The target is an AfsR/SARP family transcriptional regulator from Bacillaceae.

Target sequence: MKWRTSKAKELFAYMLEHKNEMIYRDTILELFWPESDIDKAPKQLYTAIYTIRKTLKNYGVEGVGISSTLLSSGYKLVVENIVVDVEQWLSPPI

Starting nanobody, numbered sequentially along the chain: QVQLVESGGGLVQAGGSLRLSCAASGRTVRIEDMGWFRQAPGKERDIVAAIEWREGYTYYADSVKGRFTISRDNAKNTVYLQMNSLKPEDTAVYYCNAYVIPISTGLGTFSWGQGTQVTVSS

Co-folded model of the target and the binder:
Amino acid sequence: MKWRTSKAKELFAYMLEHKNEMIYRDTILELFWPESDIDKAPKQLYTAIYTIRKTLKNYGVEGVGISSTLLSSGYKLVVENIVVDVEQWLSPPI
Amino acid sequence: QVQLVESGGGLVQAGGSLRLSCAASGRTVRIEDMGWFRQAPGKERDIVAAIEWREGYTYYADSVKGRFTISRDNAKNTVYLQMNSLKPEDTAVYYCNAYVIPISTGLGTFSWGQGTQVTVSS
Repeated sequence: MKWRTSKAKELFAYMLEHKNEMIYRDTILELFWPESDIDKAPKQLYTAIYTIRKTLKNYGVEGVGISSTLLSSGYKLVVENIVVDVEQWLSPPI
Repeated sequence: QVQLVESGGGLVQAGGSLRLSCAASGRTVRIEDMGWFRQAPGKERDIVAAIEWREGYTYYADSVKGRFTISRDNAKNTVYLQMNSLKPEDTAVYYCNAYVIPISTGLGTFSWGQGTQVTVSS
């Protein structure tokens, strides 16, 4: 699977390790955009989330989606009960 | 299910402007974002712009940055695309799109409008 940015691929891998679990937005921002980018980091996070959604759609990946949570200000990678092929999704293009 | 209805397409000369609108209606999923894709003849449908529904963060394809502006009106469940400095290569069918979360599954997915033609003449 070809990823437009390494940041989007890294975030997807992290969310996949925590599939079906809510992850707080601030946790993601601290892990992926630490340091002094606090005023730009939320836009960068949305860009990465959208890149993941687009990539999954472009490769026809079904049963996987990113949902936000309204009350907790977080994200969840929702994965239906199907076989997960991490190597295929995170591997470089052949 | 959400229904997406586009308007504002048409024919315009190069250098001109158009404004697209898309209204979401129907019984409810939660809208995460709305946006626009386009498809030129013989090409794949590709992202143009998107706007995150709650906070308003935006995403733009590189080919339209500085020329196109996406905005929303949360009260009307409507997204807008202001297209300025139009070029012949912007000619395409423009599709409204929403990323929605059905209450029953929690699984986010894209929903699509039927499209509106934009034609930019030399």

All structures and changes in binding described here were computed, and none was measured.

## Round 1: Three swaps in CDR3

Swapping Tyr99 to Trp, Leu107 to Ser and Phe110 to Tyr in the binder was predicted to weaken binding greatly. Tyr99 had rested against target Arg53 and hydrogen-bonded to the backbone of Ile66. Leu107 had covered target Gly63, Val64, Val78 and Glu80, while Phe110 had leaned on target Arg53 and Lys57. The variant could not be placed reliably, but a small, polar serine seemed a poor substitute for leucine on a largely nonpolar patch. The starting nanobody remained the working design.

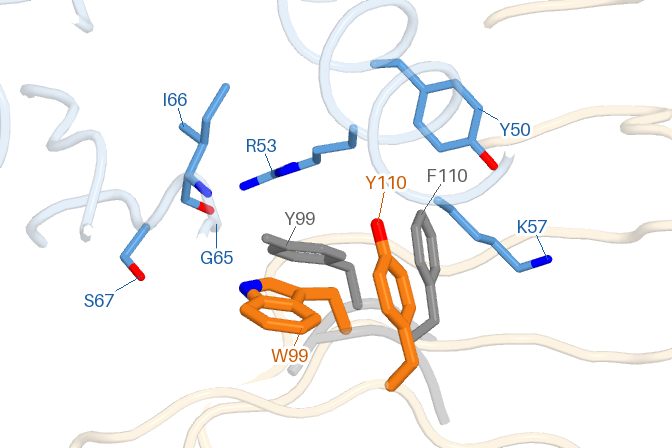
Phe110 to Tyr and Tyr99 to Trp, with old side chains in gray, new ones in orange and target residues, including Arg53, Lys57 and Ile66, in blue. Dashes in these pictures mark polar contacts in a single prediction; the discussion ignores those that don't recur across predictions.

## Round 2: Positions 59, 97 and 99

The predicted effect of Tyr59 to Leu, Asn97 to Phe and Tyr99 to Glu was much weaker binding. Tyr59 had touched target Thr47, and Asn97 had only grazed target Tyr50. No dependable complex emerged. Glutamate at 99 could in principle have paired with target Arg53, but any such attraction was apparently too little to rescue this combination.

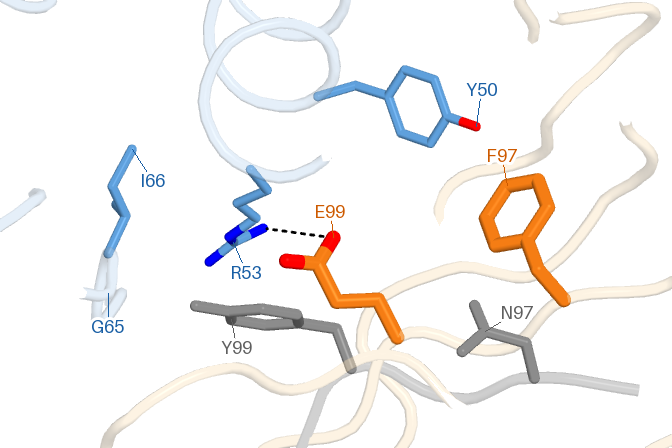
Tyr99 to Glu and Asn97 to Phe near target Tyr50, Arg53 and Ile66.

## Round 3: Two swaps in CDR2

With Ile51 to Tyr and Thr58 to Ser, the binder was predicted to hold the target less firmly. Both original residues had only brushed target Tyr46, with Thr58 also near target Lys43. These marginal contacts did not explain the loss, and the variant's placement was uncertain.

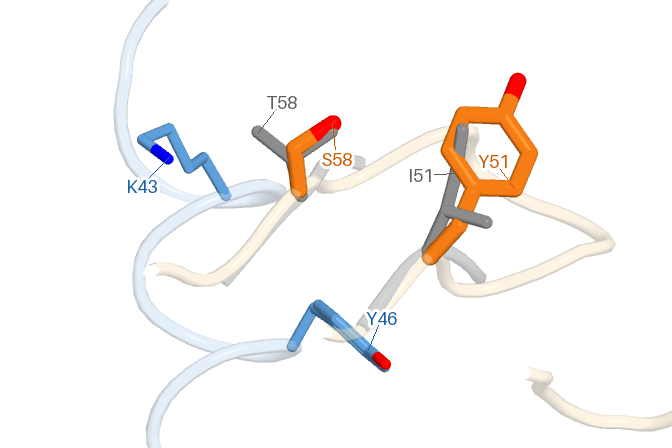
Thr58 to Ser and Ile51 to Tyr beside target Lys43 and Tyr46.

## Round 4: Positions 59, 107 and 108

Computed binding after Tyr59 to Arg, Leu107 to Lys and Gly108 to Ser was far weaker. The backbone of Gly108 had hydrogen-bonded to target Ser67. Serine may have restricted that backbone, or lysine may have been ill suited to the target valines beneath Leu107. Without a trustworthy structure, both remained guesses.

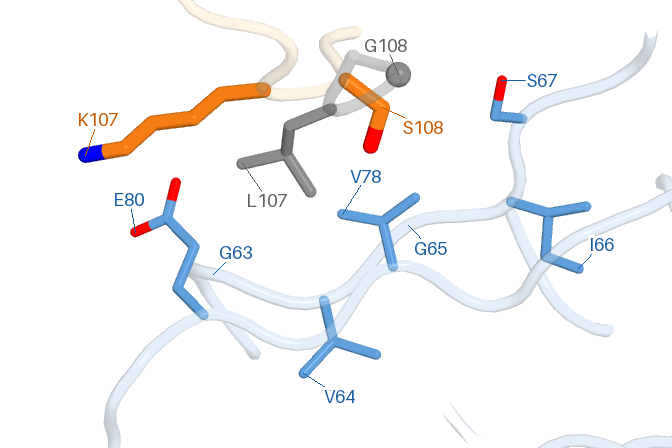
Leu107 to Lys and Gly108 to Ser near target Val64, Ser67, Val78 and Glu80.

## Round 5: Two swaps in CDR3

Changing Tyr99 to Ser and Leu107 to Phe in the binder was predicted to weaken binding. The pair removed a ring that had lain against target Arg53 and added one where leucine had met target Val64 and Val78. The new contacts were unresolved, leaving lost packing and crowding as possible causes.

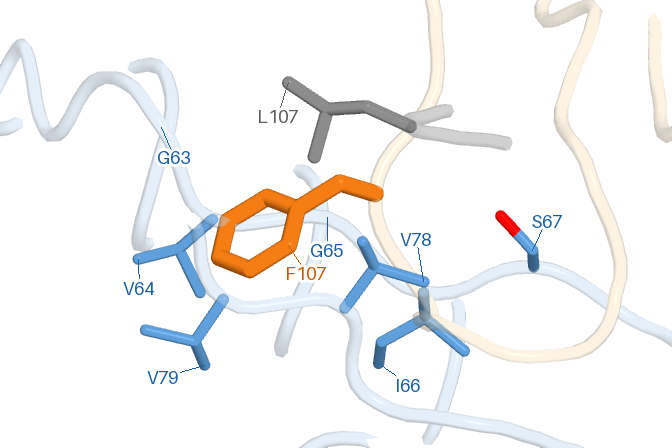
Leu107 to Phe beside target Gly63, Val64 and Val78.

## Round 6: Two acidic residues

What Asp33 to Ala and Glu52 to Phe did to modelled binding was weaken it sharply. Asp33 had formed a salt bridge with target Arg53 and a hydrogen bond with target Tyr46, and both acids had lain against that tyrosine. Alanine could supply neither polar bond, a plausible cost, although no reliable structure was available to confirm it.

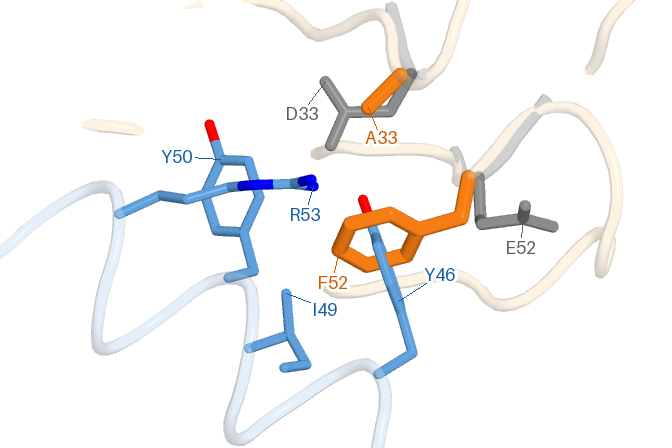
Glu52 to Phe and Asp33 to Ala near target Tyr46 and Arg53.

## Round 7: Position 52 alone

With Glu52 to His, the binder was expected to grip the target far less firmly. Glutamate had rested on target Tyr46, while the histidine variant found no clear placement. Both rings tried here came with large losses, suggesting that the site preferred a flexible or negatively charged side chain.

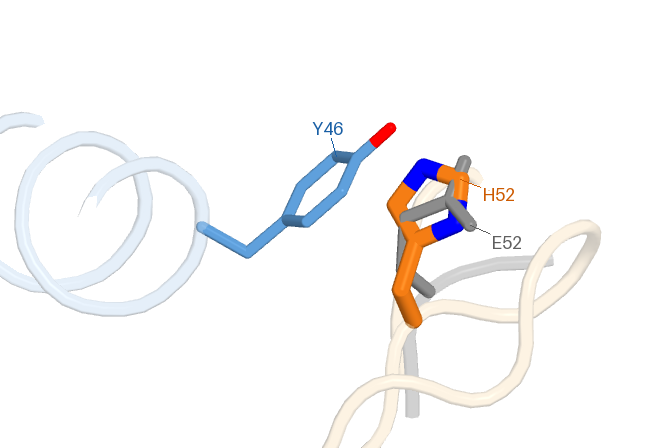
Glu52 to His beside target Tyr46.

## Round 8: Positions 51 and 110

Predicted binding after Ile51 to Val and Phe110 to His was much weaker. Ile51 had hardly reached the target, whereas Phe110 had lain against target Arg53 and Lys57. A smaller, more polar ring may have suited their long side chains less well, but the new geometry was uncertain and neither swap was tried alone.

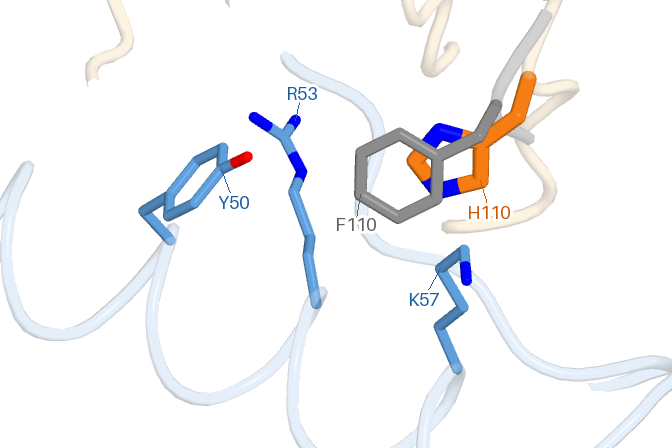
Phe110 to His near target Tyr50, Arg53 and Lys57.

## Round 9: CDR1 and CDR3

The binder swaps Arg30 to Ser, Tyr99 to Ser and Leu107 to Ile were predicted to weaken binding severely. Arg30 had hydrogen-bonded to the backbone of target Ser68 and touched Leu70. Two short serines probably lacked the reach of the residues they replaced, though the complex could not be modelled with confidence. The working design was still the starting sequence.

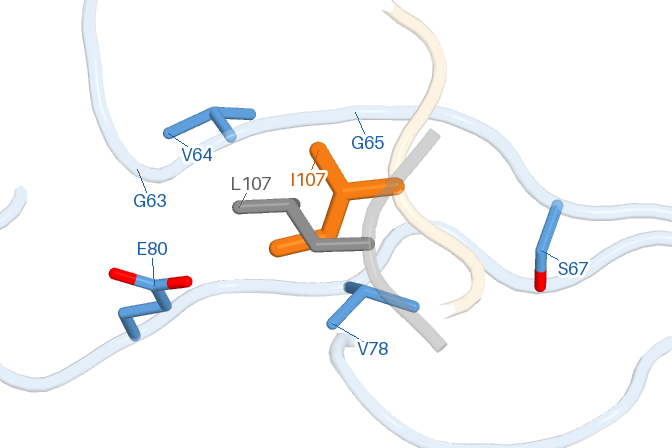
Leu107 to Ile beside target Gly63, Val64, Val78 and Glu80.

## Round 10: CDR1 and CDR2

The computed effect of Glu32 to Asp, Ala50 to Ser and Arg54 to Phe was to strengthen binding. The shorter Asp32 kept the salt bridge to target Arg53 and the hydrogen bonds to Ser68. Binder Ser50 hydrogen-bonded to target Tyr46, which alanine had scarcely reached, and so did the backbone of binder Ile51. Phe54 traded arginine's hydrogen bond with the backbone of target Thr69 for packing against Leu71 and Ser72.

Elsewhere, binder Arg30 lost touch with target Leu70, and binder Asp33 lost its salt bridge. The new hydrogen bonds and the pairing of a ring with leucine plausibly outweighed those losses, though no swap could be credited alone. All three entered the working design.

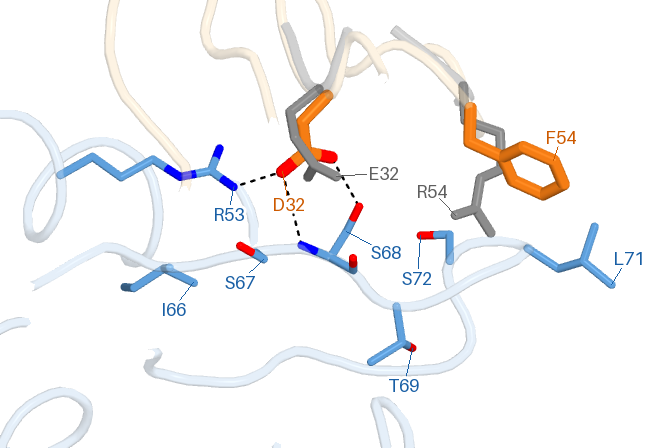
Glu32 to Asp and Arg54 to Phe with target Arg53, Ser68, Leu71 and Ser72.

## Round 11: Positions 55 and 59

With Glu55 to Asp and Tyr59 to Phe, the modelled binder held the target less firmly. Glu55 had merely skimmed target Ser72, whereas Asp55 formed a salt bridge with target Arg25. Phe59 kept tyrosine's contact with target Tyr46 but lost Thr47.

Binder Glu52 gained a hydrogen bond to target Tyr75, and binder Phe54 reached target Leu70. However, hydrogen bonds from binder Arg30 to target Ser68 and binder Ile51 to target Tyr46 disappeared, as did packing between binder Tyr99 and target Ile66. The gains apparently fell short, and the pair was dropped.

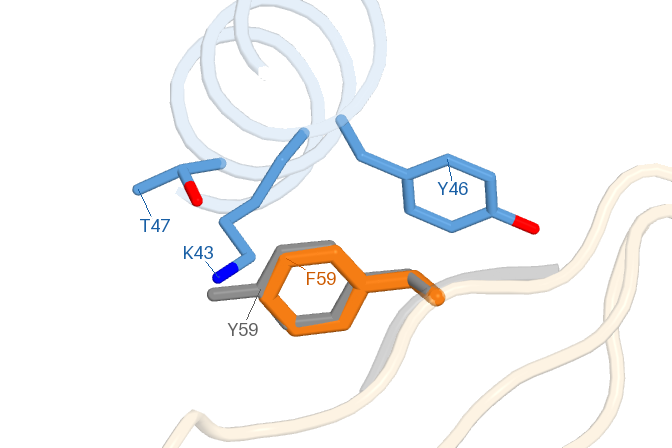
Tyr59 to Phe near target Lys43, Tyr46 and Thr47.

## Round 12: Positions 55 and 59 again

Predicted binding after Glu55 to Asp and Tyr59 to Ala was stronger. Asp55 again paired with target Arg25 and now also hydrogen-bonded to Ser73. The binder shifted, with Ala59 meeting target Pro42 where tyrosine had met Tyr46 and Thr47.

Binder Asp33 recovered its salt bridge to target Arg53 while leaving Tyr46, which binder Phe37 now touched. Binder Asp32 settled against target Ser67, and binder Arg30 lost a hydrogen bond to target Ser68. Only position 59 differed from the previous variant, suggesting that removing the ring allowed a better fit. Both swaps joined the working design.

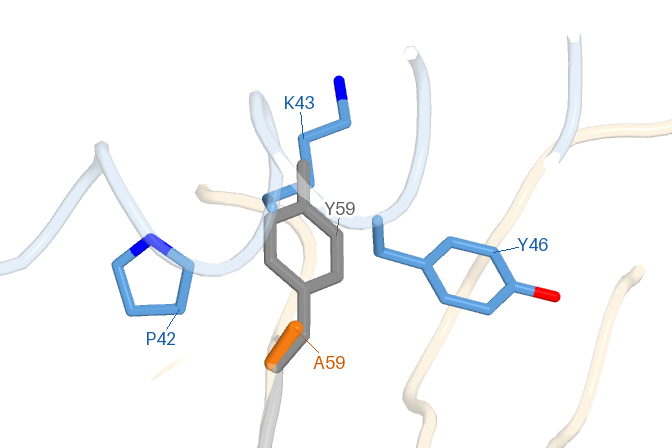
Tyr59 to Ala near target Pro42, Lys43 and Tyr46.

## Round 13: Position 32 alone

The CDR1 swap Asp32 to Ser in the binder was predicted to strengthen binding. Aspartate had formed a salt bridge with target Arg53 and contacted Ser67 and Ser68. Serine hydrogen-bonded to target Arg53 and Ser68, and binder Arg30 gained hydrogen bonds to target Ser67 and Ser68. With binder Asp33 already pairing with Arg53, a second acid may have been less useful than a compact hydroxyl. Ser32 was carried forward.

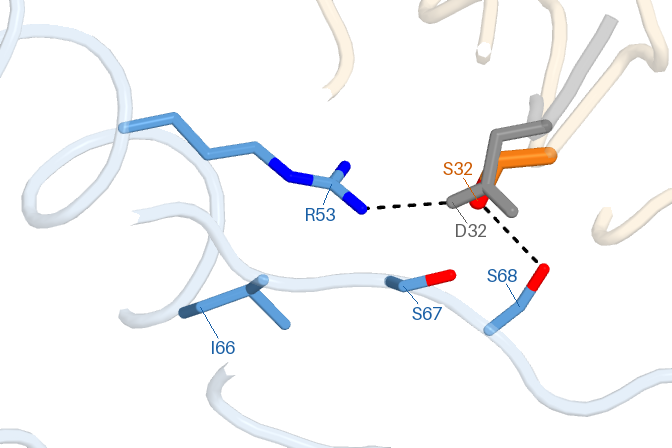
Asp32 to Ser beside target Arg53, Ser67 and Ser68.

## Round 14: Leucine at 55

What Asp55 to Leu did to predicted binding was weaken it greatly. Leucine is close to aspartate in shape but could not reproduce the salt bridge to target Arg25 or the hydrogen bond to Ser73. That lost polarity was the likely cause, although the variant had no dependable structure.

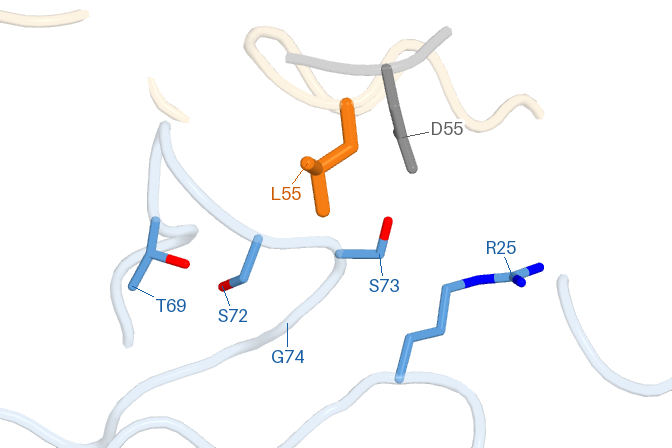
Asp55 to Leu near target Arg25 and Ser73.

## Round 15: Glutamine at 59

With Ala59 to Gln, the binder was predicted to hold the target far less firmly. Alanine had nestled against target Pro42 and Lys43 in the working design. Glutamine's contacts could not be established, but its longer side chain may have been too much for that space.

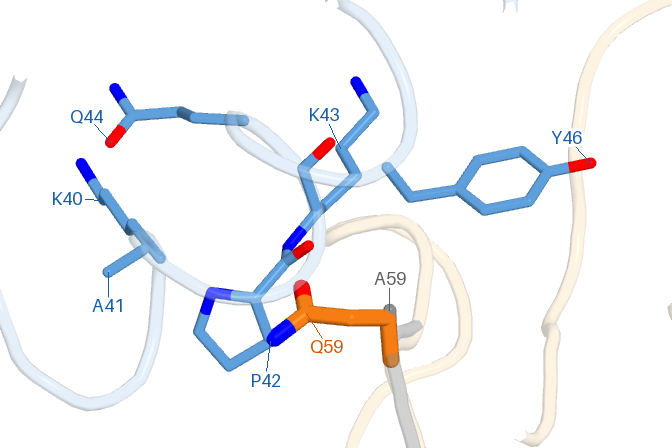
Ala59 to Gln beside target Pro42, Lys43 and Tyr46.

## Round 16: Phenylalanine at 55

Modelled binding after Asp55 to Phe was much weaker. The acid that had engaged target Arg25 and Ser73 was gone again, and no convincing complex formed. Two different nonpolar replacements had now fared badly, supporting a need for charge or hydrogen bonding here.

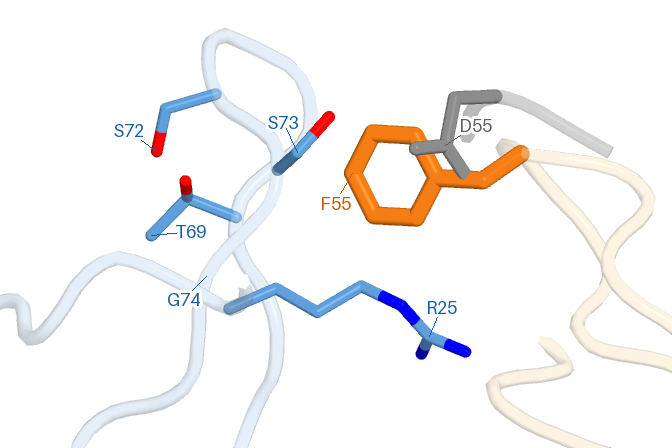
Asp55 to Phe near target Arg25, Ser72 and Ser73.

## Round 17: Positions 58 and 99

Swapping Thr58 to Val and Tyr99 to Leu in the binder was expected to weaken binding sharply. Thr58 had only grazed target Pro42, while Tyr99 had rested on target Arg53. Aromatic rings pair well with arginine, making the lost tyrosine the likelier cause, but the swaps came together and the new contacts were unclear.

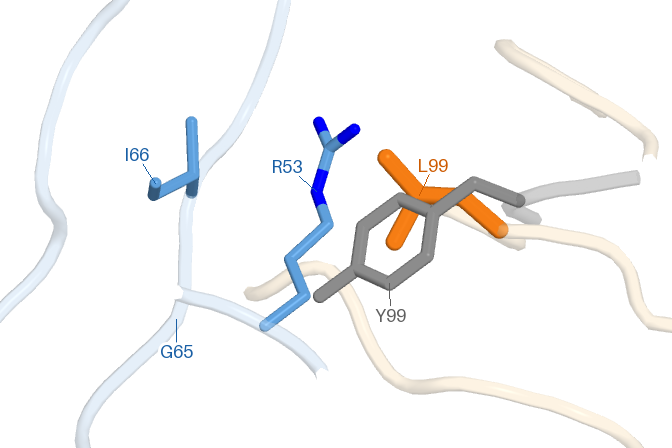
Tyr99 to Leu beside target Arg53, Gly65 and Ile66.

## Round 18: Positions 54 and 59

The predicted effect of Phe54 to Arg and Ala59 to Tyr was far weaker binding. Restoring these starting residues removed the ring covering target Leu70, Leu71 and Ser72 and added bulk where alanine had met target Pro42 and Lys43. Either could have hurt, and the variant could not be positioned reliably. The working design stayed unchanged.

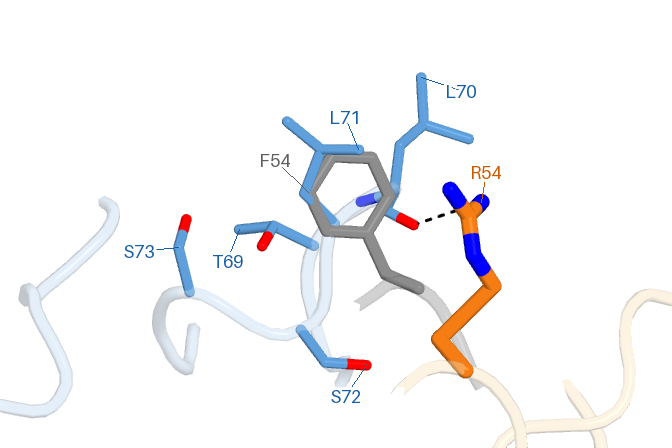
Phe54 to Arg near target Leu70, Leu71 and Ser72.

## What the predictions favored

The best design came from round 13 and was predicted to bind far better than the start, with a confidently modelled interface. Its net changes were Glu32 to Ser, Ala50 to Ser, Arg54 to Phe, Glu55 to Asp and Tyr59 to Ala.

Final sequence: QVQLVESGGGLVQAGGSLRLSCAASGRTVRISDMGWFRQAPGKERDIVASIEWFDGYTAYADSVKGRFTISRDNAKNTVYLQMNSLKPEDTAVYYCNAYVIPISTGLGTFSWGQGTQVTVSS

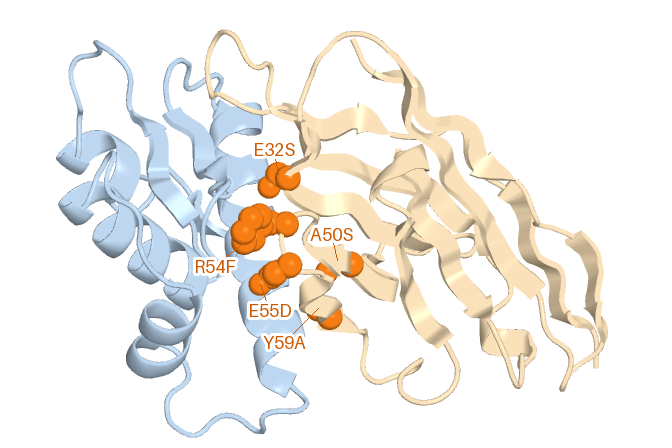
The final complex, with the target in pale blue, the binder in pale orange and side chains that differ from the start as orange spheres.

Single swaps gave the clearest guidance. The predictions favored a small polar serine at binder position 32 facing target Arg53 and Ser68, an aspartate at 55 for target Arg25 and Ser73, and a compact alanine at 59 against target Pro42 and Lys43. They also favored keeping Glu52, which ended up hydrogen-bonded to target Tyr75.

Combined swaps and the final contacts supported the rest more tentatively. Target Arg53 was best served by an acid at binder position 33 and aromatic rings from Tyr99 and Phe110. Nonpolar side chains suited position 54, over target Leu70 and Leu71, and position 107, over target Val64 and Val78. Binder Arg30 supplied hydrogen bonds to target Ser67 and Ser68, while the binder's Phe37, Ile47, Ser50 and Trp112 together covered target Tyr46 and Tyr50.

The predictions argued against rings at 52, nonpolar residues at 55 and bulk at 59. They also favored leaving Tyr99, Leu107 and Phe110 alone, since every combination that changed any of them lost predicted binding strength.